# Shaping a minibinder against myelin P2 protein

The target is myelin P2 protein: MSNKFLGTWKLVSSENFDEYMKALGVGLATRKLGNLAKPRVIISKKGDIITIRTESPFKNTEISFKLGQEFEETTADNRKTKSTVTLARGSLNQVQKWDGNETTIKRKLVDGKMVVECKMKDVVCTRIYEKV

The starting design is an 89-residue minibinder: DEDEEELSEELLRDLRDLLETLKRIRDIVRSPDFDKEYMKRAFRVAFPLFLELFDVYFKHHHGHHHGEIIELFSEIYDVFAEVYDLLFQ

Folding the sequences together gives this model.
Amino acid sequence: MSNKFLGTWKLVSSENFDEYMKALGVGLATRKLGNLAKPRVIISKKGDIITIRTESPFKNTEISFKLGQEFEETTADNRKTKSTVTLARGSLNQVQKWDGNETTIKRKLVDGKMVVECKMKDVVCTRIYEKV
Amino acid sequence: DEDEEELSEELLRDLRDLLETLKRIRDIVRSPDFDKEYMKRAFRVAFPLFLELFDVYFKHHHGHHHGEIIELFSEIYDVFAEVYDLLFQ
């Protein structure tokens, strides 16, 4: 994995996140708080294990995984998913599957920023992070 | 009927989500360490939603759901009152 993903990232731009959360089935009050949050994302690696931690005053989550190896994940919105993260063309590509549904989260580096594209059905959300 | 039932079920889902959200806020503000200014902003985002849901209840018939809806509003109000006291005293 490229060392360029490693570090602490802060959210600086968010587009269409409410619609993405709605497509995931997230409730109205939870979406209001989700839209308020400007989380920090901390990406680290120890051996073959990559950890992505998301911190906010309301909720912290953490996933640890090996690339290409499926793992169980409990998401911030309490979905229990079968998830896999792969690396292709410099992009970290996460797939979450649950109850016959699927969402993708692609993380790529553009001009020193981490651009995160979240897709659910026909909804596309873009969140941009800067390194701190 | 089915339309009335759907409206009542949607309101119940929204009220249950709001209550769960407020209880999480309450747990956070009861702890010794929390981001007070962030939680005040969270409160200010949540309170208008409570008022909006009350307006939806007032404007529609809810049939057999009426009692459950009232209980949820009462419980939500109690949690709001505690959170307000913890944040703004």

All structures and binding outcomes here are computed predictions, not laboratory measurements.

## Helix 1 and the target's Gly27 to Leu33 stretch

The first variant puts serine in place of the binder's Asp17, which rests on the target's Gly27 and Ala29 and hydrogen bonds to the backbone of Leu28, Ala29 and Thr30, as well as Thr30's side chain. This is predicted to impair binding severely, and no reliable bound structure emerges. A carboxylate suits the exposed backbone NH groups at the start of a target helix, and serine's short, neutral hydroxyl probably cannot stand in.

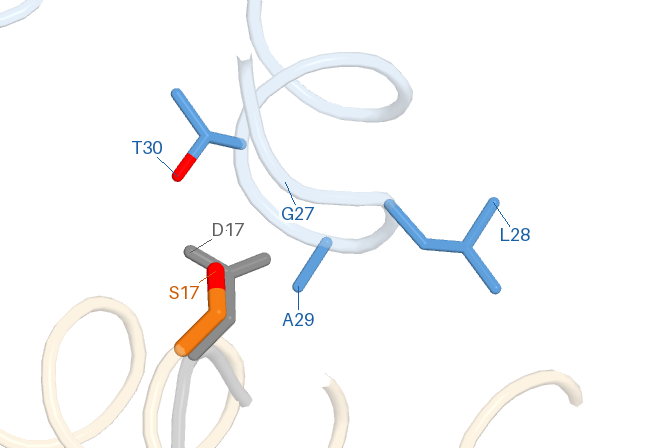
Serine (orange) in place of Asp17 (gray), overlaid on the earlier pose beside the target's Gly27 to Thr30 (blue). Only one of the repeated predictions is pictured each time, with dashes for its possible hydrogen bonds; a bond that most other predictions lack is treated as absent in the text.

Next comes leucine in place of the binder's Thr21, which lies against the target's Ala29 and Leu33. Compared with the parent sequence, the best design so far, it is predicted to impair binding. Leucine keeps both contacts, but the binder's Ile25 loses touch with Leu33, suggesting that the longer side chain crowds its neighbors.

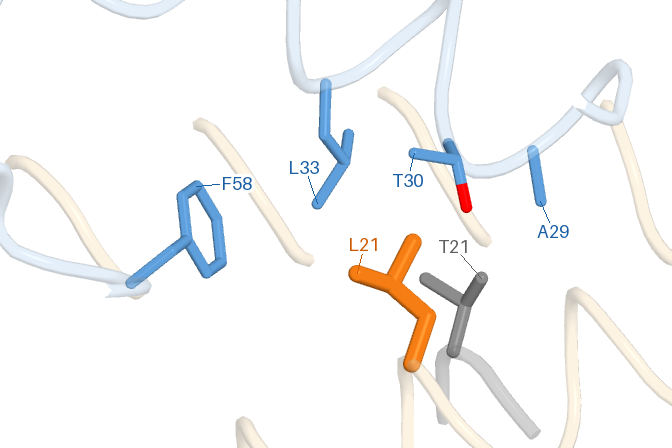
Leucine in place of Thr21, with the target's Ala29, Thr30, Leu33 and Phe58.

## Helix 2 and the target's Leu36

The binder's Ala42 only grazes the target's Leu33 and Leu36. Isoleucine in its place is predicted to impair binding sharply, leaving the complex without a dependable arrangement. Alanine's light contact apparently does not mean there is room for a bulky, branched group.

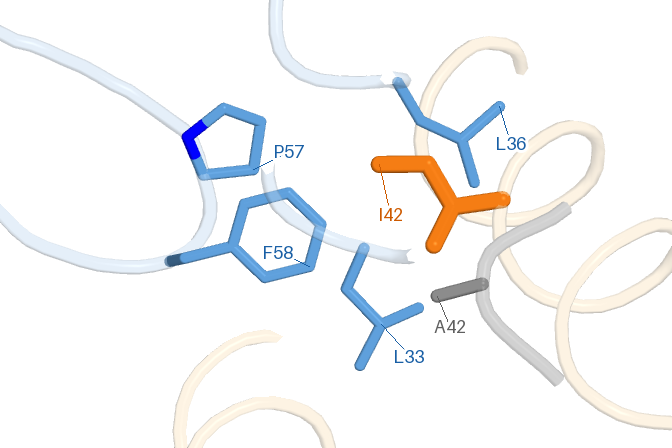
Isoleucine in place of Ala42, with the target's Leu33, Leu36, Pro57 and Phe58.

Another variant has tryptophan in place of the binder's Tyr38, whose ring meets the target's Leu36, Pro57 and Phe58. The replacement is predicted to improve binding, and this variant becomes the parent sequence. Tryptophan keeps those contacts and adds the target's Ala37, while the binder's Thr21 now reaches Phe58. The broader ring likely covers this nonpolar patch more fully.

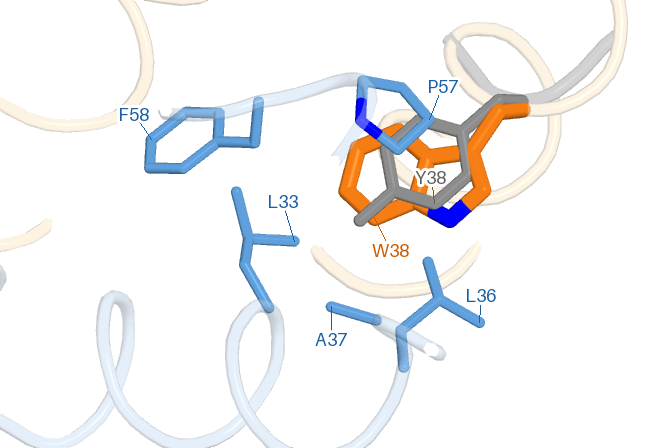
Tryptophan in place of Tyr38, with the target's Leu33, Leu36, Ala37, Pro57 and Phe58.

## Around the target's Phe58

The binder's Ile28 sits against the target's Phe58. With tyrosine in its place, the change is predicted to impair binding greatly. The new ring touches the target's Pro57 instead. The binder's Thr21 also loses Phe58, and its Arg24 gives up a hydrogen bond to the Phe58 backbone and contact with Lys59. Tyrosine seems too large to fit without disturbing the surrounding packing.

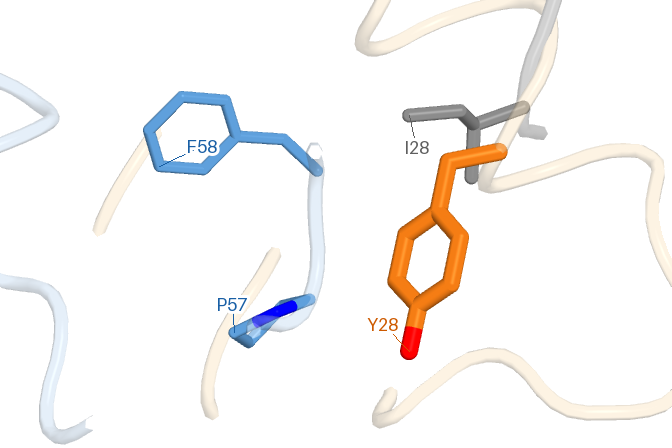
Tyrosine in place of Ile28, with the target's Pro57 and Phe58.

Alanine in place of the same Ile28 shrinks the side chain facing the target's Phe58. This is predicted to impair binding heavily, and the model finds no convincing placement for the binder. A methyl group probably leaves Phe58 poorly covered, so the position appears to need a mid-sized nonpolar residue.

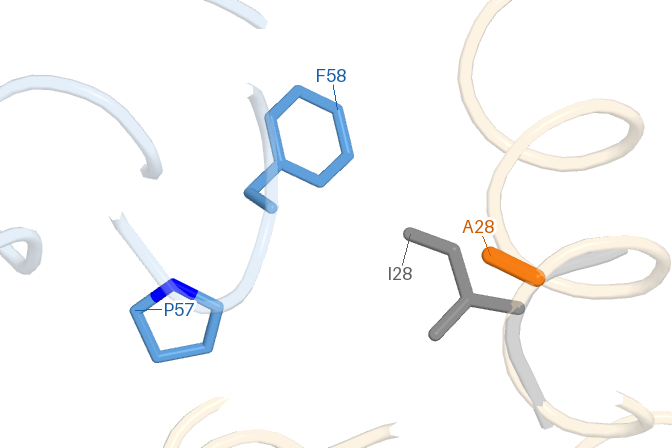
Alanine in place of Ile28, overlaid on the earlier pose with the target's Pro57 and Phe58.

## The binder's histidine-rich loop

Alanine goes in place of the binder's Gly63, a loop residue with no lasting target contact. Predicted binding is about the same, so the parent sequence keeps glycine. Alanine makes no steady contact either, which likely explains the indifference.

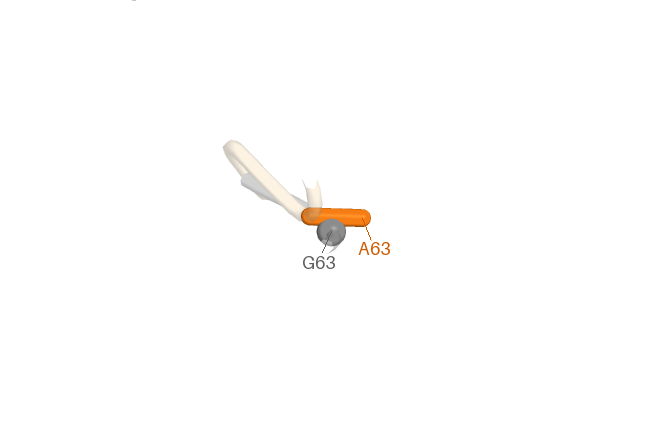
Alanine in place of Gly63, with no target residue near enough to draw.

## The middle of helix 1

This variant carries valine in place of the binder's Thr21, which in the current parent sequence touches the target's Ala29, Leu33 and Phe58 and hydrogen bonds to Thr30. It is predicted to improve binding, and valine joins Trp38 in the new parent sequence. The hydrogen bond is gone, but valine nestles against all of these residues, Thr30 included. It keeps threonine's compact, branched shape while trading a hydroxyl for a methyl, which probably suits these oily surroundings without the extra length of leucine.

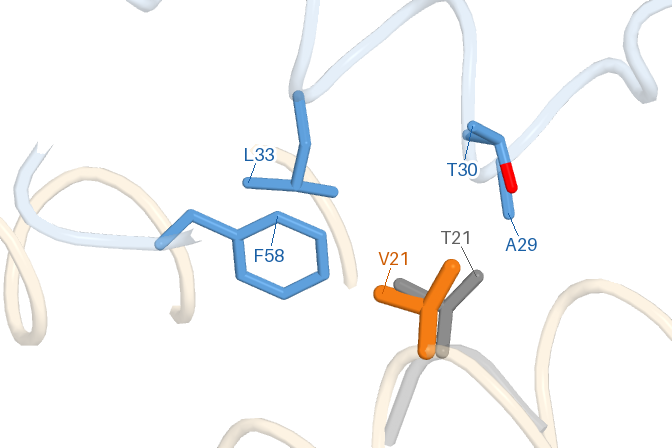
Valine in place of Thr21, with the target's Ala29, Thr30, Leu33 and Phe58.

The binder's Arg24 lies along the target's Phe58 and Lys59 and hydrogen bonds to the Phe58 backbone. Histidine in its place is predicted to impair binding substantially. Histidine keeps these contacts and adds hydrogen bonds to the backbone of the target's Ser56 and Lys59. Elsewhere, the binder's Asp14 gains a bond to the target's Leu28 backbone, and its Val45 meets Leu33 and Leu36. However, the binder's Asp17 loses Gly27 and its backbone bonds to Leu28 and Ala29. The shorter side chain may shift the binder, at a cost to Asp17 that outweighs the gains.

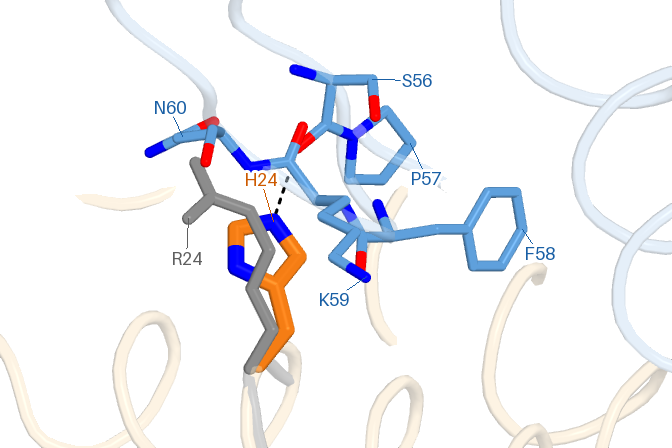
Histidine in place of Arg24, with the old binder overlaid on the new pose beside the target's Ser56 to Asn60.

## Around the target's Pro57

Phenylalanine is tried in place of Asp35, a binder loop residue that leans on the target's Pro57. It is predicted to impair binding by a wide margin. The ring finds no stable target contact. Aspartate often steadies the turn leading into a helix, so its small polar side chain may help position the binder's helix 2.

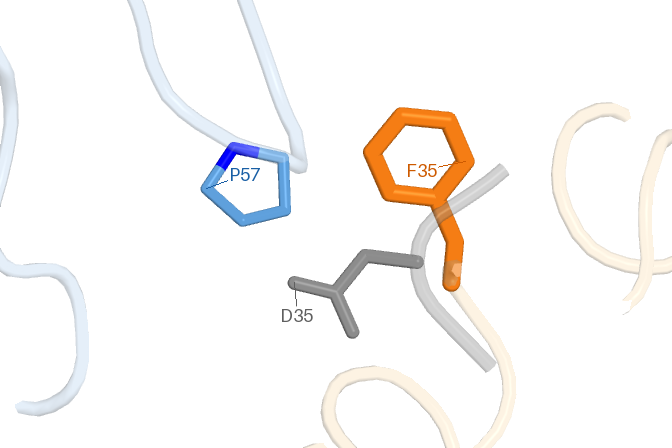
Phenylalanine in place of Asp35, with the target's Pro57.

The binder's Met39 also touches the target's Pro57. Phenylalanine in its place is predicted to leave binding essentially unchanged, and methionine stays. The ring reaches both Pro57 and Phe58 of the target, so an added contact does not necessarily bring a benefit.

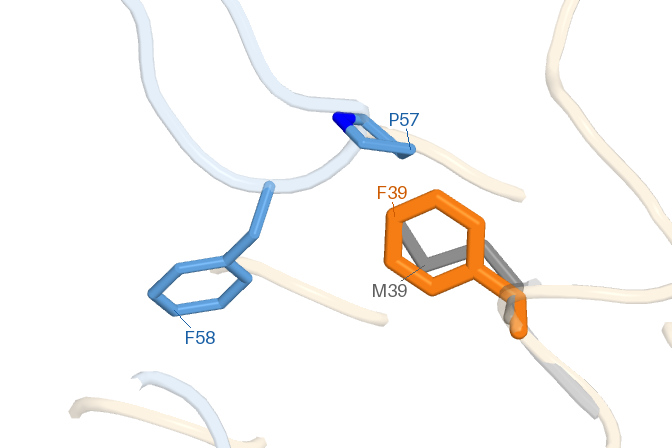
Phenylalanine in place of Met39, with the target's Pro57 and Phe58.

## Further along helix 2

Tyrosine takes the place of the binder's Phe50, which has no persistent contact with the target. Little change in binding is predicted, and the replacement is not kept. Tyrosine also stays clear of the target, so its hydroxyl presumably has nothing to offer the interface.

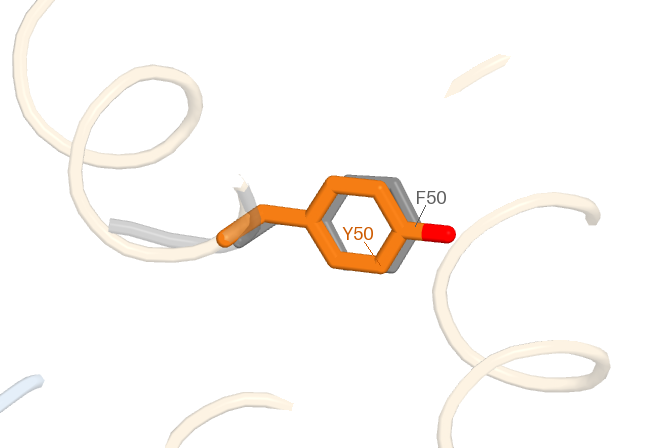
Tyrosine in place of Phe50, with no target residue near enough to draw.

## The start of the target's Leu28 helix

Leucine in place of the binder's Asp17 changes the residue that touches the target's Gly27 and Ala29 and hydrogen bonds along Leu28 to Thr30. This is predicted to impair binding drastically, with no trustworthy complex resulting. Leucine resembles aspartate in shape, but its side chain cannot accept hydrogen bonds. Together with serine, it points to a need for the carboxylate itself.

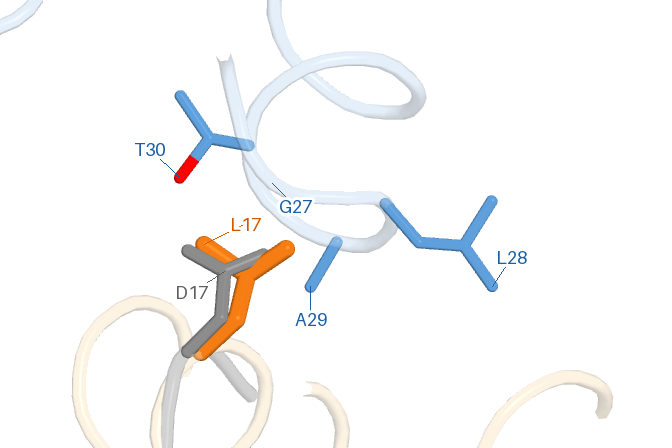
Leucine in place of Asp17, overlaid on the earlier pose with the target's Gly27 to Thr30.

## The binder's N-terminus and the edge of helix 1

The next replacement is serine in place of the binder's Asp1, which makes no regular contact with the target. Binding is predicted to hold steady, and the parent sequence is retained. Serine does not engage the target either, so this terminal side chain probably matters little.

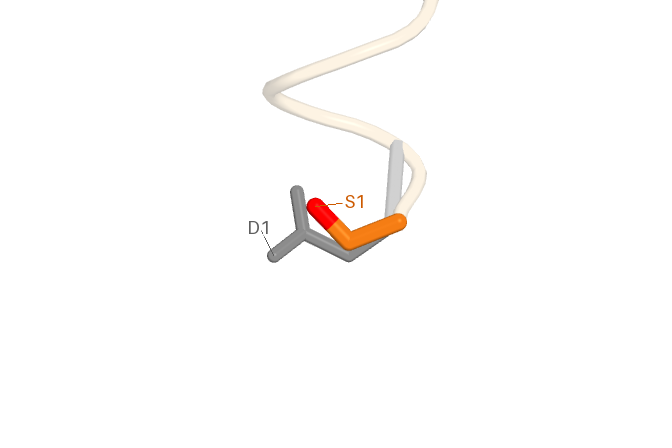
Serine in place of Asp1, with no target residue near enough to draw.

The binder's Glu20 just brushes the target's Asn78. Isoleucine in its place is predicted to make no appreciable difference to binding and is not adopted. It forms no lasting target contact, suggesting that the touch on Asn78 contributes little.

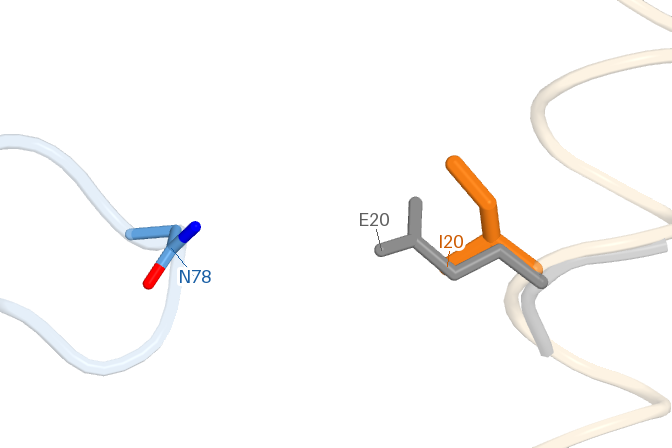
Isoleucine in place of Glu20, with the target's Asn78.

Glycine in place of Glu20 removes the side chain near the target's Asn78 altogether. Predicted binding stays about level, and glutamate remains. Glycine has no steady target contact, and its tolerance alongside isoleucine implies that neither charge nor size matters much here.

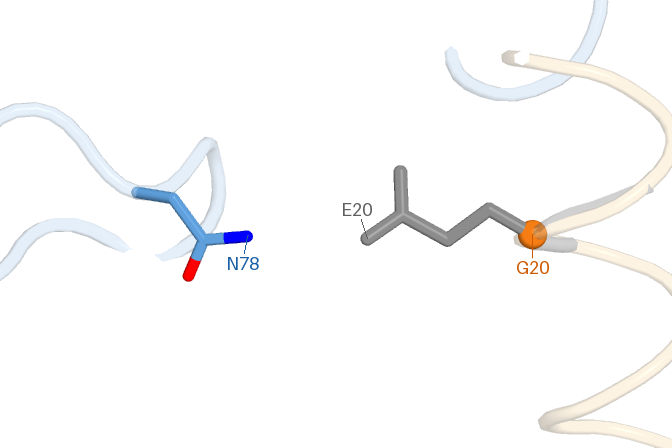
Glycine in place of Glu20, with the target's Asn78.

## The loop leading into helix 2

Methionine goes in place of the binder's Asp35, next to the target's Pro57. The replacement is predicted to impair binding strongly. Methionine still touches Pro57, and the binder's Ala42 and Leu49 pick up the target's Phe58 and Lys32, respectively. But the binder's Val21 and Arg24 both lose Phe58, and Arg24 stops resting on the target's Lys59 while their positive charges sit close together. As with phenylalanine, losing aspartate may unsettle the loop, and touching Pro57 does not appear to be enough.

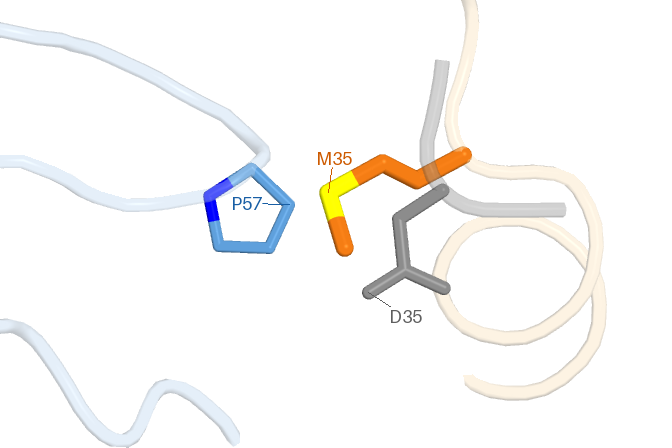
Methionine in place of Asp35, with the target's Pro57.

## What myelin P2 wants from a binder

The best design carries tryptophan in place of Tyr38 and valine in place of Thr21. It is predicted to bind far better than the starting design, with a confidently modelled interface.

Its sequence is: DEDEEELSEELLRDLRDLLEVLKRIRDIVRSPDFDKEWMKRAFRVAFPLFLELFDVYFKHHHGHHHGEIIELFSEIYDVFAEVYDLLFQ

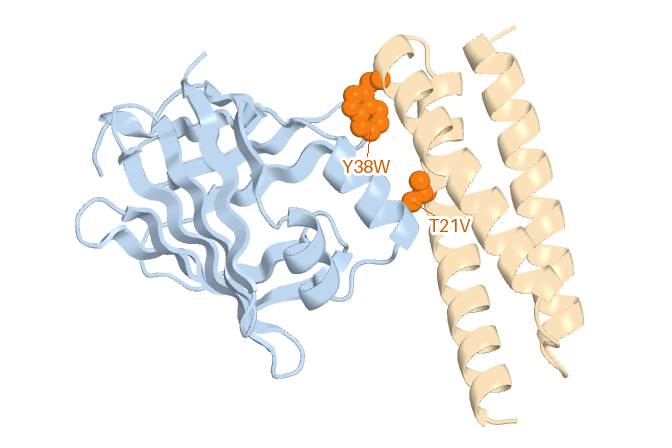
The final complex, with the target pale blue, the binder pale orange and the side chains changed from the start as orange spheres.

The predictions favor a polar anchor beside closely fitted nonpolar packing. The anchor is the binder's Asp17, whose carboxylate meets the target's Leu28 to Thr30. The packing calls for compact valine at binder position 21, against the target's Ala29, Thr30, Leu33 and Phe58, and for broad tryptophan at position 38, spanning Leu33, Leu36, Ala37, Pro57 and Phe58. Around the target's Pro57 to Lys59, the predictions favor keeping the binder's long Arg24, mid-sized Ile28 and small, polar Asp35.

They argue against removing the carboxylate at binder position 17, shortening Arg24 to histidine, adding bulk at 21 or 42, making 28 much larger or smaller, and putting large nonpolar groups at 35. Positions 1, 20, 39, 50 and 63 tolerate the replacements tried, without predicted gain. On this surface, the predictions favor side chains that fit while preserving the Asp17 hydrogen bonds and the packing around the target's Phe58.